Target, a glutaredoxin domain-containing protein: MTNVATVYSTTTCPYCTMMKNYLTEQNIEFEEVLLTTEEEKKKLVEETGQMGVPQTKLNGKWILGFNPEAVQEALKG

Starting antibody Fv: VH: EVQLVQSGAEVKKPGSSVKVSCKASGGFDSDDIISWVRQAPGQGLEWMGGILPVADMANYAQKFQGRVTITADESTSTAYMELSSLRSEDTAVYYCARGDIPEPYVSSWGQGTLVTVSS VL: NFMLTQPHSVSESPGKTVTISCTRSSGNIRNYFVYWYQQRPGSAPTTVIYRNDLRSSGVPDRFSGSIDSSSNSASLTISGLKTEDEADYYCQSVDFTVGELVFGGGTKLTVL

Backbone model:
Amino acid sequence: MTNVATVYSTTTCPYCTMMKNYLTEQNIEFEEVLLTTEEEKKKLVEETGQMGVPQTKLNGKWILGFNPEAVQEALKG
Amino acid sequence: EVQLVQSGAEVKKPGSSVKVSCKASGGFDSDDIISWVRQAPGQGLEWMGGILPVADMANYAQKFQGRVTITADESTSTAYMELSSLRSEDTAVYYCARGDIPEPYVSSWGQGTLVTVSS
Amino acid sequence: NFMLTQPHSVSESPGKTVTISCTRSSGNIRNYFVYWYQQRPGSAPTTVIYRNDLRSSGVPDRFSGSIDSSSNSASLTISGLKTEDEADYYCQSVDFTVGELVFGGGTKLTVL
Repeated sequence: MTNVATVYSTTTCPYCTMMKNYLTEQNIEFEEVLLTTEEEKKKLVEETGQMGVPQTKLNGKWILGFNPEAVQEALKG
Repeated sequence: EVQLVQSGAEVKKPGSSVKVSCKASGGFDSDDIISWVRQAPGQGLEWMGGILPVADMANYAQKFQGRVTITADESTSTAYMELSSLRSEDTAVYYCARGDIPEPYVSSWGQGTLVTVSS
Repeated sequence: NFMLTQPHSVSESPGKTVTISCTRSSGNIRNYFVYWYQQRPGSAPTTVIYRNDLRSSGVPDRFSGSIDSSSNSASLTISGLKTEDEADYYCQSVDFTVGELVFGGGTKLTVL
């Protein structure tokens, strides 16, 4: 199976757009989970300990924000 | 509804604690993050921490970990910053600042609260 | 973890142009938005530039922002300087590694 990322985002999110564009440019398949409720946001924050979007899960690792170096590191593992 | 109104100036003795409030007059949105930023006299801006009120989740700058507690009350749309074990170096203006989940910057600032720590 | 370095002070005459730099110590500056805040003496800061080069509402178009990947820096440029522009200016970016807001050290602009 190819690497598949999950991008947690909100509707108006410049860094989310940047991350999705980067993943596309790197030929990394991803799905987007749009956070629309307080409960969804709370669950993500409780799981990761981080406030903010995007939060991207790739190869079992969580990446906060737009972070190409972290994406490349996650691909190694 | 973009106004942040802070509690008044305080004079404190070394070793005590201070709790500053910050009311969002238009209420909290579910994406709001309230940060606390301080500025000592003649110095720059220093981020202390922030809270996402909807999740009741706070994050703290490493420098302040263990001395600062940030909380929020959604029912009154008020955030609080409490700093303990005060020292003279904690004399500063303390600002609350509004940002949000998608764009972690400061979109609006409270008016500031001067905290003076003196014997 | 990174630092944002600004000159401590800059000065220029009314009507002239000044540029305030903000150099990022690590990570590629083009990957992270830079924000600029103006703080007049005795006042709270206000946001003047967001997302590198967008002006906040009410900010005159003589304020502009830019980034330069080769020097790994952002710049705030103020043309047509007025005495009311005399203020401290701070750049800011997010440190996604730890989820923190990082401010530059600030630049005092004197309009002589």

Binder residues are marked HC (heavy chain) or LC (light chain), and unmarked residues belong to the target. Numbering is sequential along each chain rather than by an antibody scheme. Every structure here, like every gain, loss or tie, is a computed estimate and was not measured.

In the starting complex, CDR-H1 and CDR-H2 lay against the target's helical residues E38, K41, K42 and V45 and its loop residue M51. CDR-H3 reached T12, C13, Y15, G52 and V53, while the light chain covered P14, Y15, M18 and L64 through F66. This design served as the first lead.

## Trial 1: LC F96→Y

LC F96, in CDR-L3, rested against Y15, L64 and G65. With tyrosine there, the design ranked far lower than the start. The ring kept the same partners, so the contacts did not explain the drop, though partly burying a hydroxyl without a hydrogen-bond partner may have been costly.

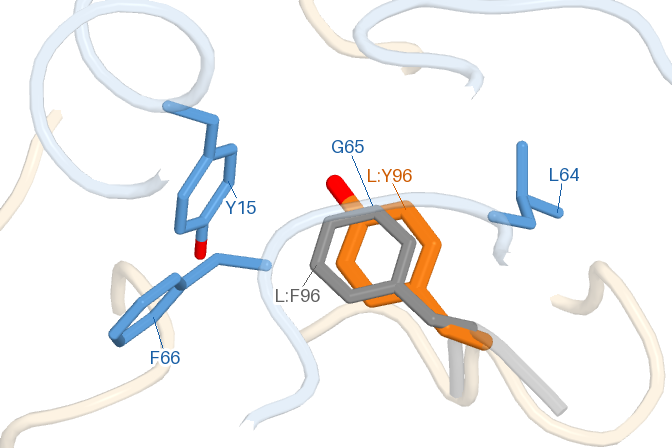
LC F96→Y, with the old side chain in gray, the new one in orange, and target Y15, L64, G65 and F66 in blue. Dashes in these pictures mark polar contacts in a single prediction; the discussion ignores those that don't recur across predictions.

## Trial 2: HC G50→H

HC G50, in CDR-H2, only grazed M51. Histidine was predicted to be harmful. It did pack against M51, and contacts appeared between HC M57 and M51 and between HC P102 and V53. Fitting a ring where there had been no side chain perhaps cost more than these returned.

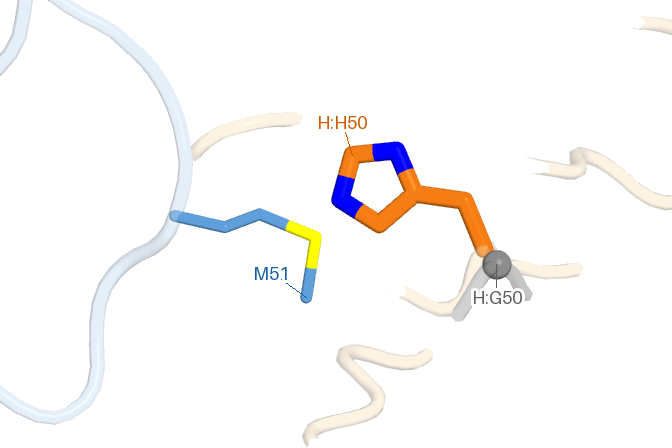
HC G50→H beside target M51.

## Trial 3: HC M57→K

This substitution replaced a CDR-H2 methionine that leaned on V45. The calculation favored it, and the variant became the current lead. Lysine kept V45 and also reached G49, while HC N59 gained contact with M51. Its aliphatic stem probably supplied the packing, with a polar tip better suited to the interface edge.

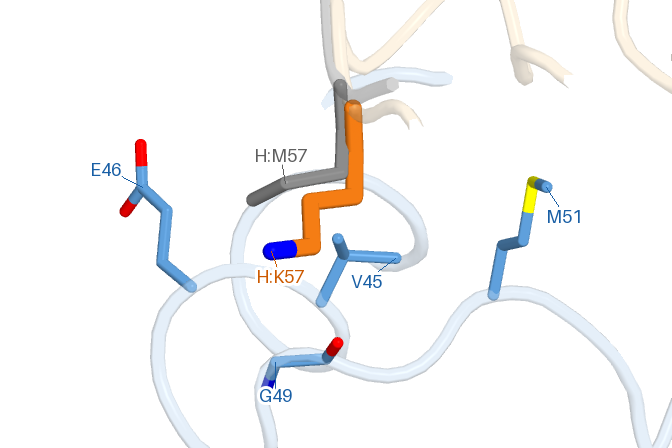
HC M57→K with target V45, E46, G49 and M51.

## Trial 4: HC A55→Q

The methyl group of HC A55, in CDR-H2, sat against K42 and V45. By the model, the glutamine variant was much less likely to bind than the current lead. Glutamine retained only K42, and HC P104 left Y15, although LC Y32 gained a hydrogen bond to E69. The longer polar side chain apparently could not reproduce alanine's close fit against the helix.

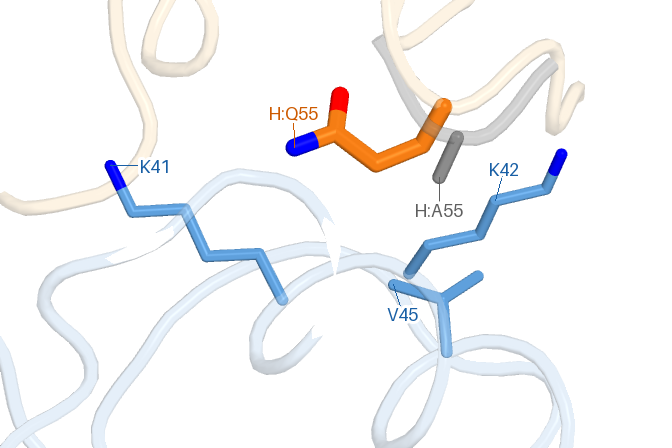
HC A55→Q with target K41, K42 and V45.

## Trial 5: HC K57→M / LC G99→N

HC K57, touching V45 and G49, reverted to methionine, while LC G99, a CDR-L3 residue that just brushed L64, became asparagine. The pair ranked about level with the current lead and was not kept.

Methionine held V45 and G49, but HC N59 lost M51. The new asparagine packed against L64 and hydrogen-bonded to Q50 and the M51 backbone. Since the reversion undid an earlier gain, LC N99 plausibly made up the difference.

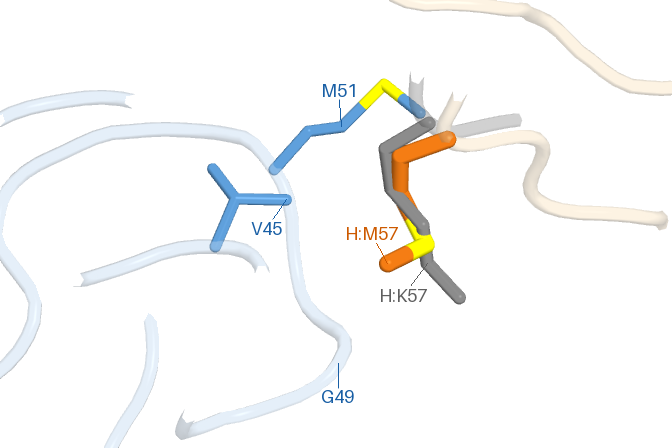
HC K57→M with target V45, G49 and M51.

## Trial 6: HC G50→M / HC E103→D

Both original residues made only glancing contact, HC G50 with M51 and HC E103, in CDR-H3, with P14. The combination was disfavored by the calculation. The methionine and HC K57 both met M51, the aspartate skimmed Y15, and HC P104 lost Y15. Crowding at HC position 50 would fit trial 2 as well, but the two substitutions could not be separated.

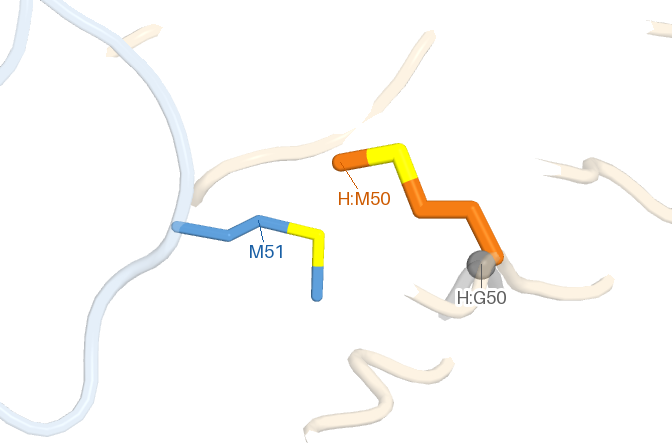
HC G50→M beside target M51.

## Trial 7: HC D31→Y / LC R51→W

HC D31, in CDR-H1, formed a salt bridge with K41, and LC R51, in CDR-L2, lay against P14. Making both aromatic was predicted to be very harmful. The complex could not be placed reliably, so there were no new contacts to interpret. Loss of the charge pair, added bulk or both may have been responsible.

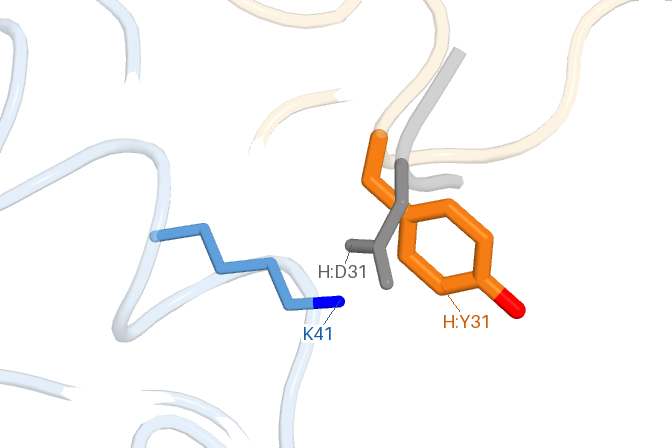
HC D31→Y with target K41.

## Trial 8: HC A55→R

Arginine replaced the alanine nestled against K42 and V45, and the design ranked far lower. It formed a salt bridge with E38 and packed along K41 and K42, but lost V45 and brought its positive charge close to K41. HC V54 came off E38, and HC S30 switched its hydrogen bond from K41 to E38. Repulsion and disturbed packing likely outweighed the new salt bridge.

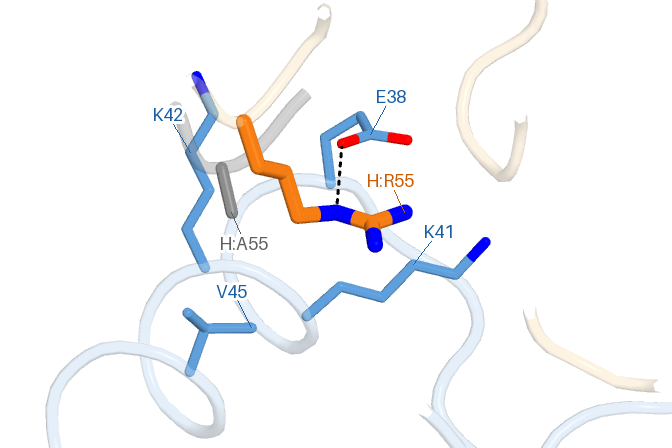
HC A55→R with target E38, K41, K42 and V45.

## Trial 9: HC V54→Y

HC V54, in CDR-H2, contacted E38. Tyrosine was predicted to be harmless but no improvement, so the current lead stayed. The ring hardly touched E38 and K42, HC S30 lost its hydrogen bond to K41, and HC P102 left C13. Framework residue HC E74 was also no longer near the like-charged E38, which may have offset those losses.

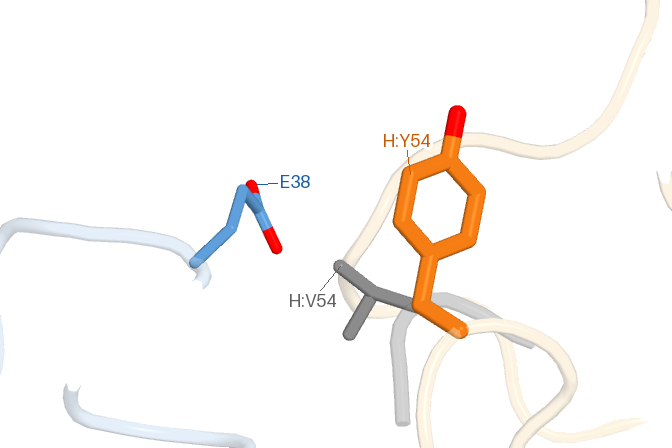
HC V54→Y beside target E38.

## Trial 10: HC D31→R

This trial reversed the charge of the aspartate paired with K41. The model made the variant less likely to bind. Arginine hydrogen-bonded to T11, including its backbone, and HC I101 picked up K41, but the salt bridge was gone. The new bonds seemed a poor exchange for an acid facing that lysine.

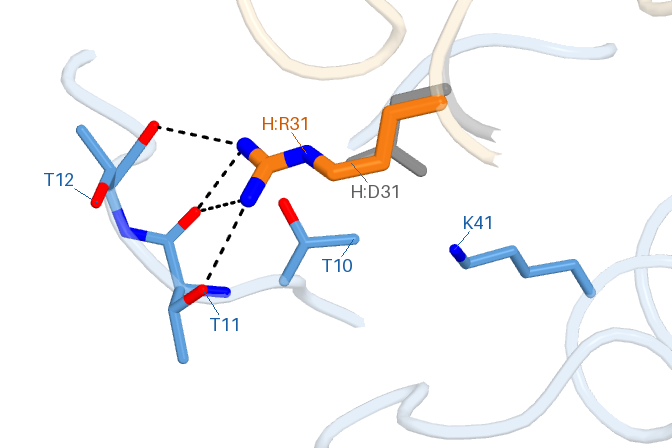
HC D31→R with target T10, T11, T12 and K41.

## Trial 11: LC F96→M

In the current lead, LC F96 spanned Y15, L64, G65 and F66. Methionine ranked lower. It reached only Y15 and G65, and HC P104 lost Y15, though HC I101 gained K41. Together with the tyrosine result, this suggested that the patch preferred a broad, wholly nonpolar ring.

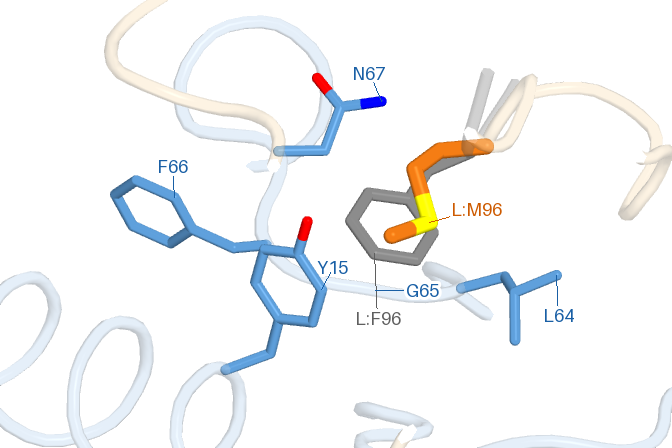
LC F96→M with target Y15, L64, G65, F66 and N67.

## Trial 12: HC I101→M / LC G99→N

HC I101, in CDR-H3, lay on G52 and V53, while LC G99 scarcely reached L64. Together the substitutions were predicted to be helpful, and both joined HC K57 in the current lead.

Methionine kept G52 and V53, added K41, and made a backbone-to-backbone hydrogen bond with V53, as isoleucine had in the starting design. Asparagine again bonded to Q50 and the M51 backbone and packed against L64. The longer reach and the polar anchoring could each have contributed, but neither was tested alone on this background.

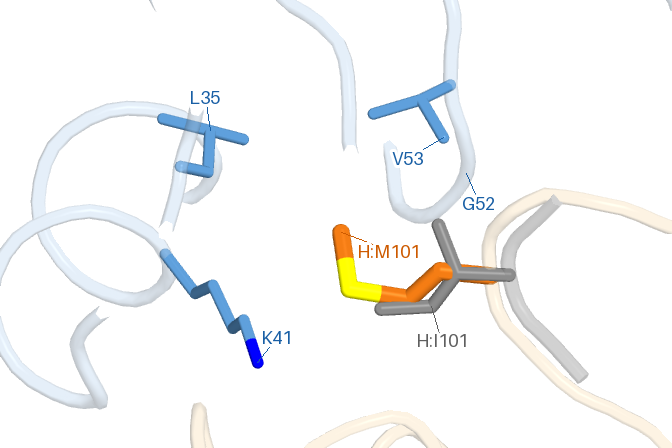
HC I101→M with target L35, K41, G52 and V53.

## Trial 13: HC L52→K

HC L52, in CDR-H2, made a hydrophobic contact with M51. The calculation strongly disfavored lysine. It still touched M51, but HC A55 lost both K42 and V45, and new hydrogen bonds from HC S30 to E38 and LC T97 to N67 did not compensate. A charge in this nonpolar spot probably unsettled the loop's fit on the helix.

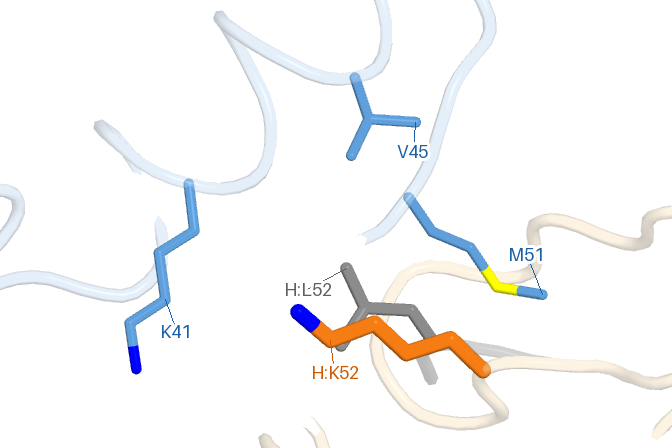
HC L52→K with target K41, V45 and M51.

## Trial 14: HC I51→A

HC I51, also in CDR-H2, had only marginal contact with M51. Trimmed to alanine, the design ranked about the same and was not carried forward. The contact stayed marginal, suggesting that this side chain contributed little to the interface.

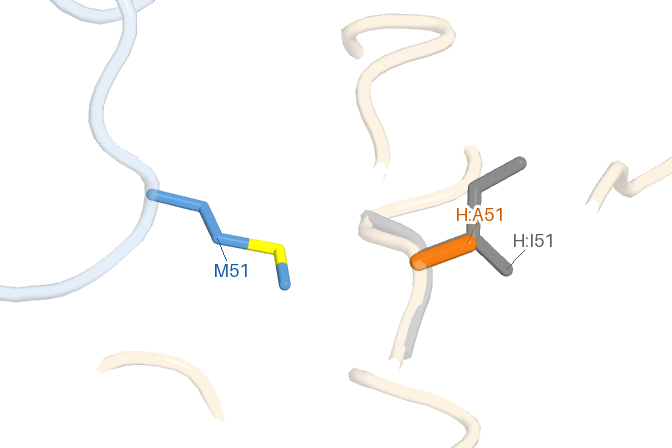
HC I51→A beside target M51.

## Trial 15: HC A55→W

Tryptophan took the place of the alanine facing K42 and V45. This variant was less likely to bind, by the model. The indole met E38 and K42 but missed V45, HC V54 lost E38, and HC S30 again traded K41 for E38. The penalty was smaller than those for glutamine and arginine, so size alone did not seem to set it, but all three gave up V45.

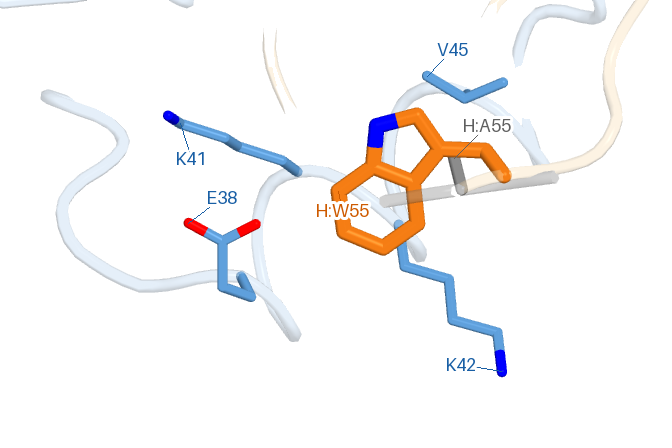
HC A55→W with target E38, K41, K42 and V45.

## Trial 16: HC P102→G

HC P102, in CDR-H3, pressed against T12, C13 and V53. The glycine variant ranked higher and became the current lead. Glycine itself only skimmed those residues, T10 and P14. Elsewhere, however, HC M101 gained T10, HC V54 gained K41, and HC K57 hydrogen-bonded to the G49 backbone. Removing the rigid ring may have let the heavy-chain loops settle more closely.

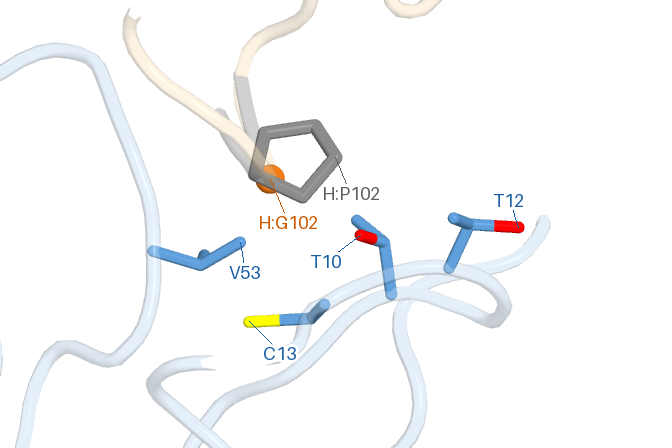
HC P102→G with target T10, T12, C13 and V53.

## Trial 17: HC G102→L

The new glycine, in light contact with T10, T12, C13, P14 and V53, was changed to leucine. That substitution was predicted to be harmful. Leucine packed against T10, but HC M101 lost that contact, and both HC S30 and HC V54 lost K41. This supported the idea that leaving room here helped other residues engage.

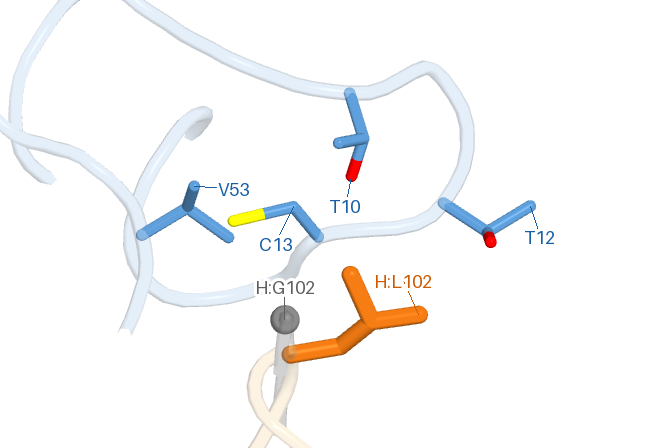
HC G102→L with target T10, T12, C13 and V53.

## The best design and what the target wants

The best design carried HC M57→K / HC I101→M / HC P102→G / LC G99→N. It ranked far higher than the start, and its interface was predicted with confidence.

Final sequence: VH: EVQLVQSGAEVKKPGSSVKVSCKASGGFDSDDIISWVRQAPGQGLEWMGGILPVADKANYAQKFQGRVTITADESTSTAYMELSSLRSEDTAVYYCARGDMGEPYVSSWGQGTLVTVSS VL: NFMLTQPHSVSESPGKTVTISCTRSSGNIRNYFVYWYQQRPGSAPTTVIYRNDLRSSGVPDRFSGSIDSSSNSASLTISGLKTEDEADYYCQSVDFTVNELVFGGGTKLTVL

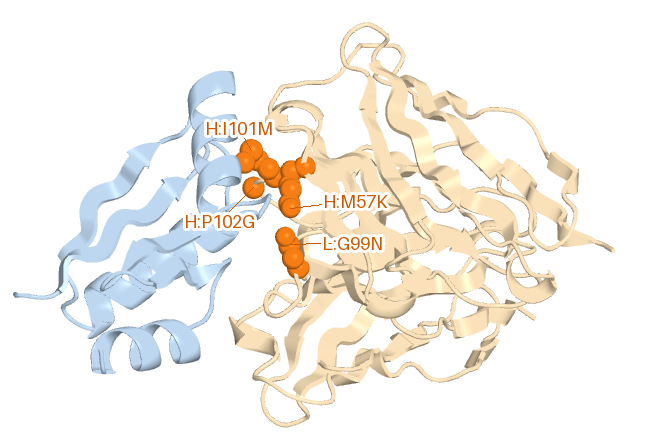
The whole final complex, with the target in pale blue, the binder in pale orange and the side chains that differ from the start as orange spheres.

Along the target helix, the predictions favored an acid at HC 31 to pair with K41, alanine at HC 55 against K42 and V45, and lysine at HC 57 reaching G49. Around M51, they favored nonpolar leucine at HC 52 and glycine at HC 50. Methionine at HC 101, over G52 and V53, was favored together with asparagine at LC 99, which bonded to Q50 and the M51 backbone. Glycine was preferred at HC 102, and phenylalanine at LC 96 for the patch from Y15 to L64, G65 and F66. LC F33 and HC I33 also packed at the interface but were never varied.

The calculations disfavored larger residues at HC 50, 55 and 102, positive charge at HC 31 or 52, and tyrosine or methionine at LC 96, while HC 51 and 54 each tolerated the one substitution tried. Extra contacts at a single position were a poor guide, as several lower-ranked variants gained them while their neighbors lost hold of the target.